# Fitting a minibinder to an arginine-rich surface

An arginine sits at the heart of this site on a zinc/iron-chelating domain-containing protein from Pyramidobacter. Its charged tip can pair with carboxylates or donate hydrogen bonds to backbone oxygens, while its long stem offers a surface for nonpolar side chains. All structures here are computed rather than measured, as is every judgment that a mutation strengthens, weakens or preserves binding.

Target sequence: MSSGPRRTARELPWWACGGLRFECLGCGRCCRGASGGIFMRPVEERRIAAALNLTAEQLRSRFETTRWRFPSLRETGCGRCVMNGDDGRCRVYACRPVECRTWPFWPELLESPQTWQAAAHRCPGMDSGPLWSPRRIAAVLAAHENYAEKLSREWRKEAR

Starting binder: MSKYEMLEDELLDMILDGEDLEDATPEEKQAHAIELAKKFGITEEEVKDVVSDNPAFRNMFAAN

Structure prediction before any mutation:
């Protein structure tokens, strides 16, 4: 094989040349297969509470649990998010936490074509709809990767 | 939230929901960020700092 060209696939993510297609269909399937937690910044908690006509305290007591020191939306049976309504849609779609808004461009899903394809079996909007450029995907990934730091910083301010 | 955190939240919304951003020129992207910043009392120069300090915003809003 020739010496490596100036740019090679091993220096770039596998999605870097072509981007990826995605369109959220609002189907709620990600609300049923999620694991690990659905974390909220204080501002997102307030937005969700307002959308449900609740105080933040009422939201916390009725719909939240604590995971790794941060509030998370609760799950009902089989890992279904508490906000997944009877029609299968998210009750708070317009004010979803950043984690839900960055789906499917998570580090875990973008690790390889195989991890992406495994998630696409559950999410009908993956590999469909408009093309997301590599630059936009990288921005979404960066936002997702910085989420833990933002979460910690904002909750420290709220506690004061 | 500080005024800078409010701006960051708006910039994130543009990244996640702003399909037209893909076709915008560098000048147009920066102009959008500056316009958003006005409602928080953030100067154009401060916008440059916010954008440059965060990889997500630098990738989308900085002119190359």
């Amino acid at each position: 094989m020739s010496s490596g060209p100036r740019r090679t696939a091993r220096e770039l993510p596998w999605w870097a040349c072509g981007g990826l297609r995605f369109e959220c269909l609002g189907c709620g399937r990600c609300c049923r297969g999620a694991s690990g937690g659905i974390f909220m910044r204080p501002v997102e908690e307030r937005r969700i509470a307002a959308a449900l006509n609740l105080t933040a305290e009422q939201l916390r007591s009725r719909f939240e649990t604590t995971r790794w020191r941060f509030p998370s939306l609760r799950e009902t049976g089989c890992g279904r998010c508490v906000m997944n309504g009877d029609d299968g849609r998210c009750r708070v779609y317009a004010c979803r936490p950043v984690e839900c808004r960055t789906w499917p461009f998570w580090p875990e899903l973008l690790e390889s074509p195989q991890t992406w394809q495994a998630a696409a079996h559950r999410c009908p909007g993956m590999d469909s709809g408009p093309l997301w450029s590599p630059r936009r995907i990288a921005a979404v990934l960066a936002a997702h990767e910085n989420y833990a730091e933002k979460l910690s910083r904002e909750w420290r301010k709220e506690a004061r | 939230m500080s005024k800078y955190e409010m701006l960051e939240d708006e910039l994130l919304d543009m990244i996640l929901d702003g399909e037209d951003l893909e076709d915008a020129t560098p000048e147009e992207k920066q102009a959008h960020a500056i316009e958003l910043a006005k409602k928080f009392g953030i100067t154009e120069e401060e916008v440059k700092d916010v954008v440059s300090d965060n990889p997500a915003f630098r990738n989308m809003f900085a002119a190359n």

That arginine is target R136. It meets the end of the 64-residue binder's first helix, the following loop and helix 4. Along helix 1, acidic binder residues also pair with target R41, R47, R101 and K157. Every mutation below is in the binder, and each variant is built on the best design so far.

## 1. L16->R/G18->D

L16, in helix 1, lies against target R101 and V140 and makes a backbone hydrogen bond to R136; loop residue G18 grazes R136. The variant shows greatly reduced predicted binding. No reliable bound pose emerges. An added arginine among target arginines is plausibly repelled, though losing glycine's flexibility could also matter.

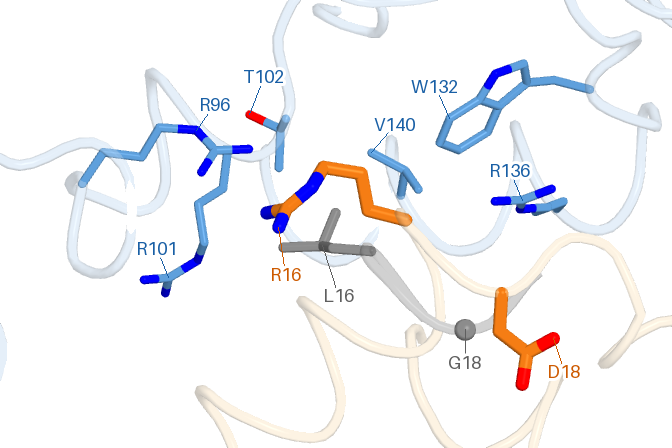
L16->R/G18->D near target R101, R136 and V140, with old side chains gray, new ones orange and target residues blue. Throughout, dashed lines are the polar contacts of just the one model drawn; the description keeps to bonds found in a majority of the models.

## 2. A56->S/M60->R

In helix 4, A56 rests on target A139, A142 and A143, and M60 on R135, R136 and A139. This variant is expected to fall short of the starting design. Its placement is uncertain, but both mutations put polar groups into nonpolar contacts, and one brings positive charge toward two arginines.

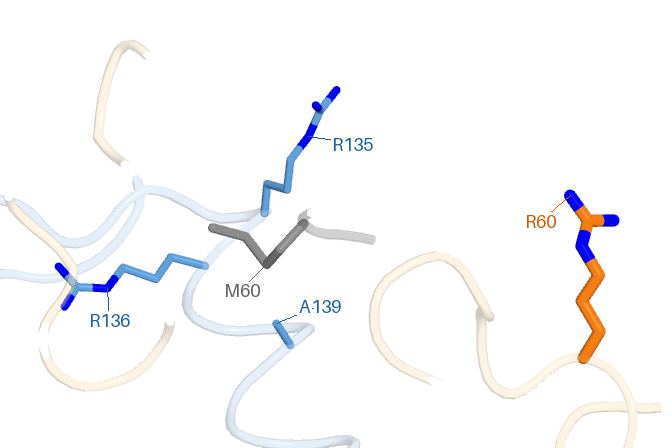
M60->R, overlaid on the earlier pose, beside target R135, R136 and A139.

## 3. E19->R/N64->M

Loop residue E19 brushes target R136, and terminal N64 brushes R135. Predicted binding parallels that of the starting design, which is retained. R19 settles against target P130, M64 finds no lasting partner, and binder M60 loses its contact with R136. These peripheral positions seem tolerant, even of a charge reversal.

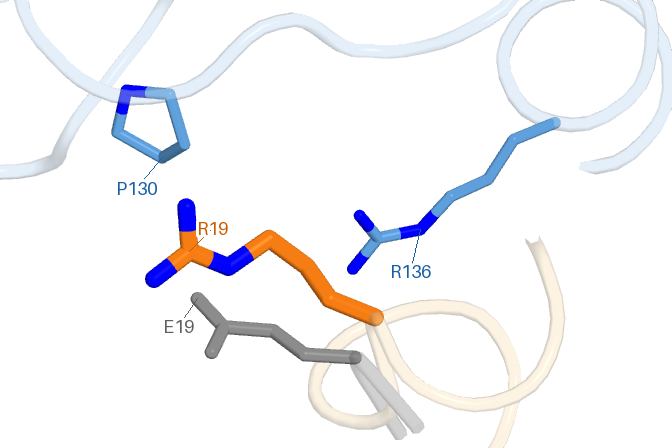
E19->R with target P130 and R136.

## 4. E8->I/L16->Y

Within helix 1, E8 just reaches target K150, while L16 sits against R101 and V140. The pair makes for a much worse predicted binder. The model finds no convincing complex. Tyrosine may be too bulky for leucine's place, although the loss of an acid near K150 is not tested separately.

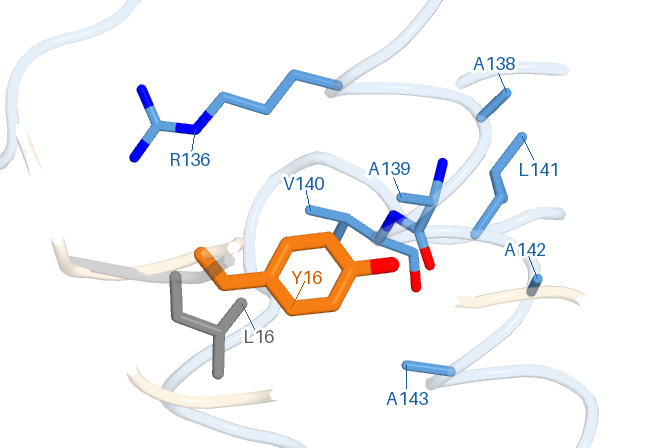
L16->Y, overlaid on the earlier pose, near target R136, A139 and V140.

## 5. E5->D/V51->I

E5, in helix 1, forms a salt bridge with target K157 but lies near the like-charged E154; V51, in helix 3, has no stable target contact. The variant is predicted to bind about as tightly as the starting design and is not kept. Neither new residue holds onto the target, while binder N59 gains contact with A139. The bridge may be worth little because repulsion accompanies it.

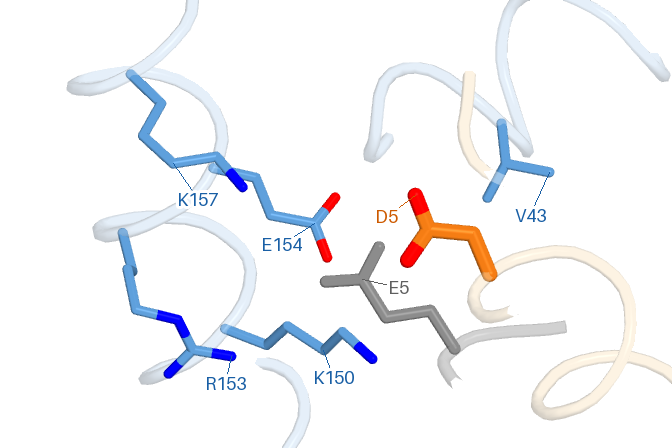
E5->D with target K150, E154 and K157.

## 6. E8->L/E22->L

E8 skims target K150. Loop residue E22 lies against S133 and R136, hydrogen-bonding to the serine and forming a salt bridge with the arginine. Computed binding drops sharply. There is no dependable pose to inspect, but leucine can supply neither of E22's polar interactions, a likely cost.

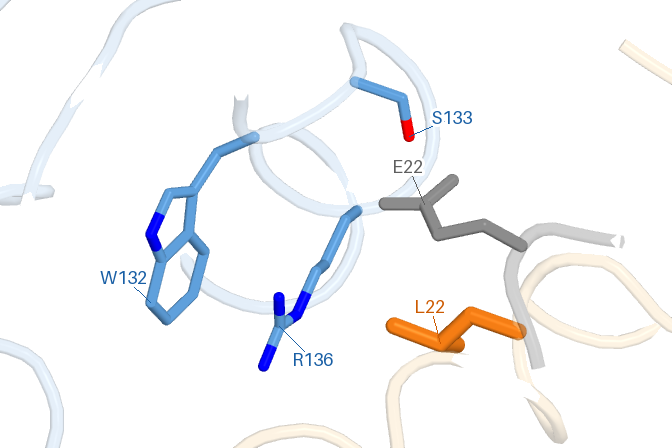
E22->L with target W132, S133 and R136.

## 7. D49->K/A56->V

D49, in helix 3, makes no persistent target contact; A56 covers target A139, A142 and A143. The variant is expected to surpass the starting design, and both mutations are carried forward. V56 touches A142 and A143 but not A139, K49 remains unengaged, and binder L21 now meets R136. These contacts do not reveal which mutation helps.

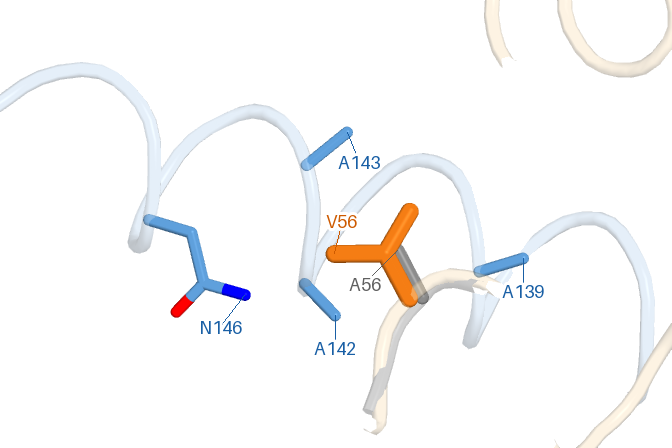
A56->V with target A139, A142, A143 and N146.

## 8. E22->Q/N59->M

E22 now hydrogen-bonds to both the backbone and side chain of target S133 and leans on R136. N59, in helix 4, makes a backbone hydrogen bond to R135. In predicted binding, the variant underperforms the best design so far.

M59 keeps its bond and adds packing against target A138 and A139, and binder D9 gains a bridge to target R47. However, Q22 only grazes L131, and binder L21 leaves R136. Losing the hold on S133 probably outweighs the gains.

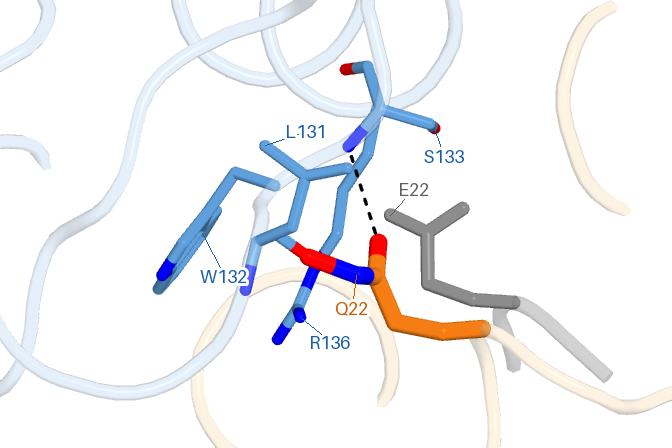
E22->Q with target L131, S133 and R136.

## 9. E22->Y/V56->F

Aromatic rings replace E22, which engages target S133 and R136, and V56, which touches A142 and A143. This makes for a far worse binder in the prediction, with no trustworthy pose. Tyrosine removes the loop's carboxylate, and phenylalanine may crowd the closely approaching helices. Either could be responsible.

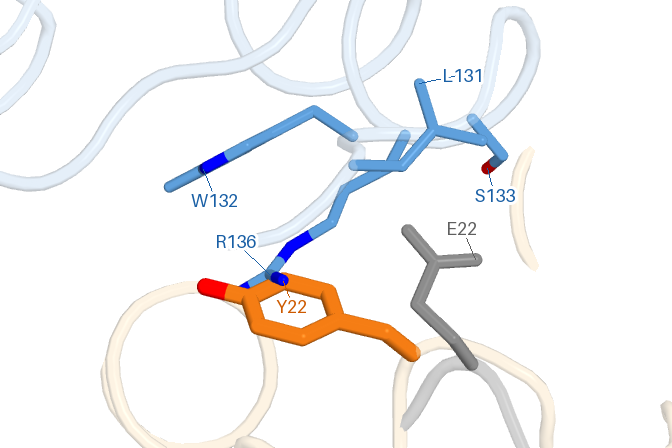
E22->Y, overlaid on the earlier pose, near target W132, S133 and R136.

## 10. D17->N/E22->T

D17, in helix 1, forms a salt bridge with target R101, while E22 holds S133. The variant is predicted to bind much less tightly than the best design so far. It cannot be placed with confidence. Both replacements are polar but neutral, suggesting that polarity alone is insufficient at one or both positions.

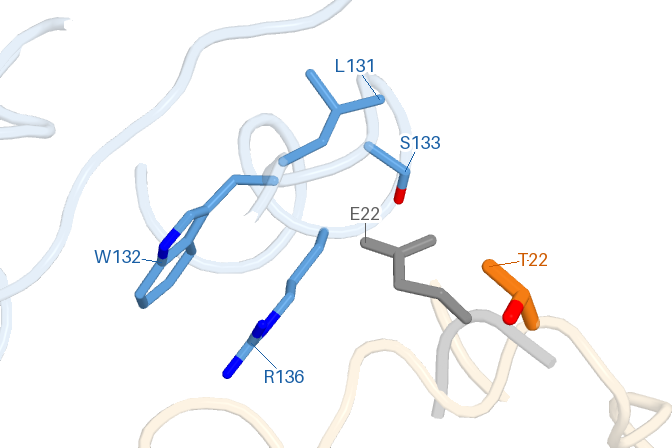
E22->T with target L131, S133 and R136.

## 11. K29->R/N59->I

K29, in helix 2, sits near the like-charged target R135, to which N59 makes its backbone hydrogen bond. The variant shows improved predicted binding and becomes the best design so far.

I59 preserves that bond and nestles against target R135, A138 and A139. R29 also lies against R135, despite their shared charge. Elsewhere, binder D9 bridges to target R47 and L16 regains its backbone bond to R136, while L21 and E22 lose some contacts. Added packing around R135 is the likely benefit, though neither mutation is tested alone.

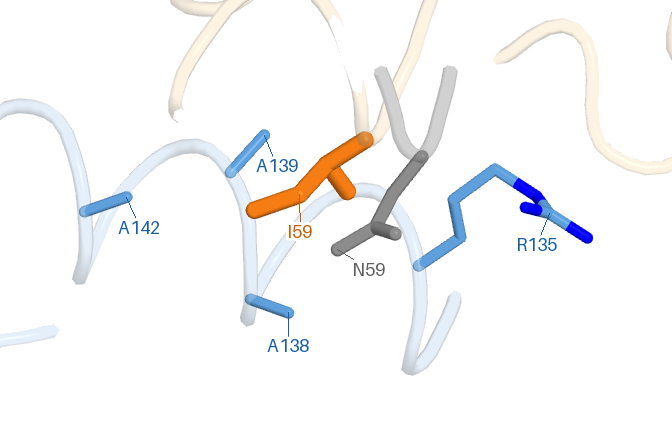
N59->I with target R135, A138, A139 and A142.

## 12. D13->W/D20->T

D13, in helix 1, pairs with target R101. Loop residue D20 by now hydrogen-bonds to S133 and forms a salt bridge with R136. The variant is expected to fall short of the best design so far.

W13 spreads across target R47, C95 and R101, but T20 scarcely reaches R136, and binder L16 loses its backbone bond. New contacts from binder D17 to R96 and from E22 to R136 apparently cannot repay the loss of both acids.

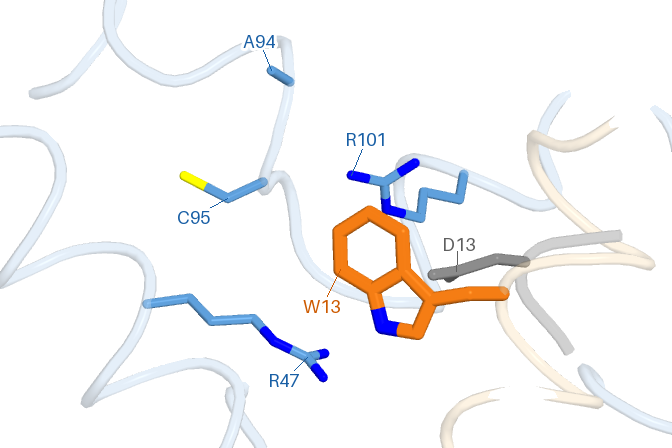
D13->W with target R47, A94, C95 and R101.

## 13. L16->Q/I59->K

L16 rests against target R101 and V140, and I59 against R135, A138 and A139. The variant's computed binding lags far behind the best design so far, and no credible pose results. Glutamine probably weakens one nonpolar contact, while lysine brings positive charge to the other, beside R135.

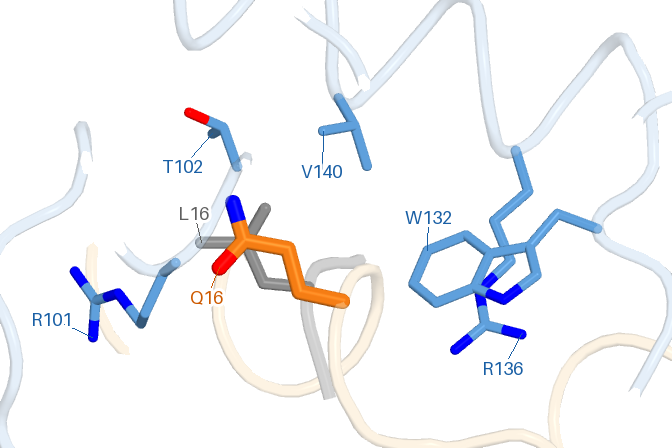
L16->Q with target R101, R136 and V140.

## 14. D9->G/M14->L

In helix 1, D9 bridges to target R41 and R47, whereas M14 only brushes R136. The mutations make for a worse predicted binder. Neither new residue keeps a target contact, although binder E22 regains packing with R136. Glycine removes the salt bridges and may also loosen the helix, making it the likelier cause.

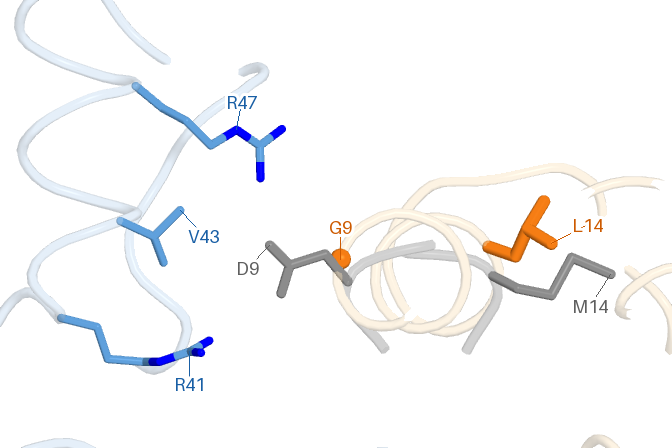
D9->G/M14->L with target R41, V43 and R47.

## 15. V56->A/F57->L

V56 touches target A142 and A143; its helix 4 neighbor F57 has no consistent target contact. The variant is predicted to bind more tightly than the best design so far, and both mutations are kept.

The restored A56 again reaches target A139 as well, L57 stays off the target, and binder L16 loses its backbone bond to R136. Alanine may seat the helix more closely, or leucine may adjust the binder's internal packing. Since valine arrived together with D49->K, it need never have been beneficial itself.

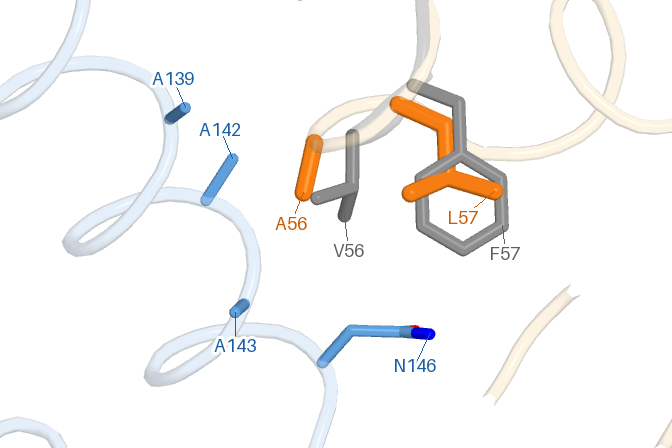
V56->A/F57->L with target A139, A142, A143 and N146.

## 16. L16->E/D17->Y

L16 lies against target R101 and V140, and D17 pairs with R101. The variant shows greatly reduced predicted binding.

E16 forms salt bridges with target R96 and R101 and a backbone bond to R136, but no longer touches V140. Y17 trades the bridge to R101 for a hydrogen bond to R96, and binder G18 loses a backbone bond to R136. The new charge pairs may not cover the cost of removing water from a carboxylate in leucine's place.

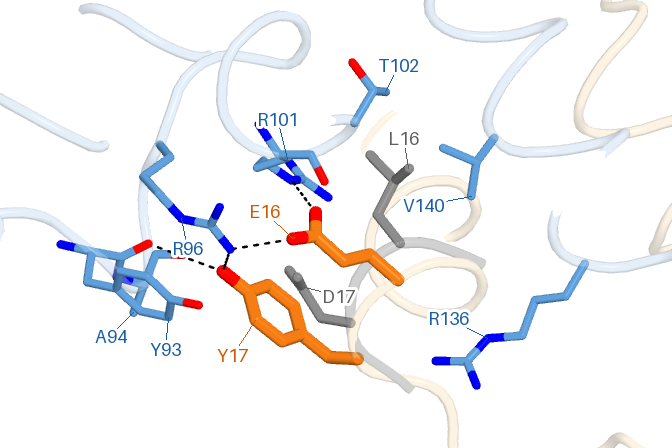
L16->E/D17->Y with target R96, R101, R136 and V140.

## 17. R29->K/M60->E

R29 leans on target R135, while M60 spans R135, R136 and A139. The variant is expected to fall far short of the best design so far. K29 keeps the nearby like charge without the packing, E60 touches only A139, and binder G18 loses its backbone bond to R136. Here the arginines seem to reward packing more than an added negative charge.

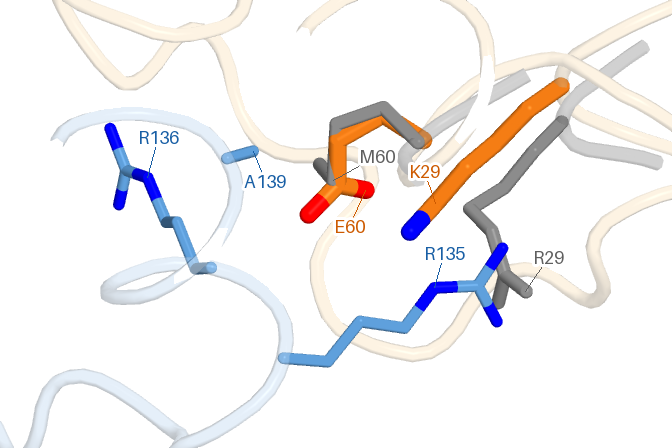
R29->K/M60->E with target R135, R136 and A139.

## What this target wants

The best design overall is variant 15, which differs from the start by K29->R/D49->K/F57->L/N59->I. It is predicted to bind far better than the starting design, with a confidently modelled interface.

Final binder: MSKYEMLEDELLDMILDGEDLEDATPEERQAHAIELAKKFGITEEEVKKVVSDNPALRIMFAAN

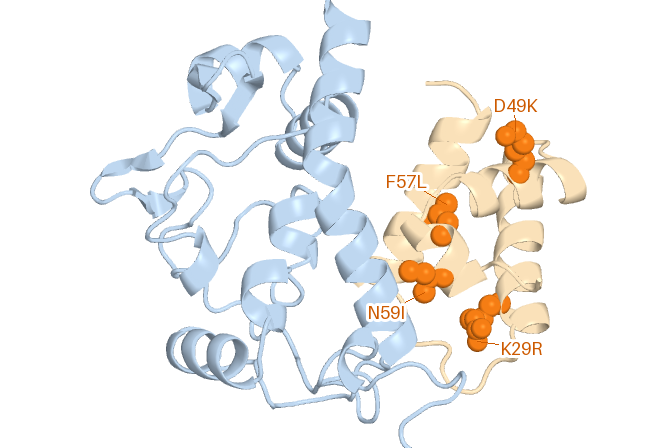
The final complex, with the target pale blue, the binder pale orange and side chains that differ from the start as orange spheres.

The predictions favor nonpolar contacts surrounded by acids. The nonpolar part uses binder L16 against target R101 and V140, a small residue at 56 against the target's alanines, and I59 and M60 around target R135 and A139, with binder R29 alongside. The favored acids are binder D9 facing target R41, D13 and D17 facing R101, and D20 and E22 holding S133 near R135 and R136. Binder positions 5, 19, 51 and 64 appear more forgiving.

The predictions argue against removing these acids, especially E22, replacing L16 with polar, charged or aromatic residues, and placing charge at 59 or 60. Because mutations come in pairs, each of these preferences is an inference. Together they suggest that an arginine-rich surface needs partners for its hydrocarbon stems as well as its charged tips.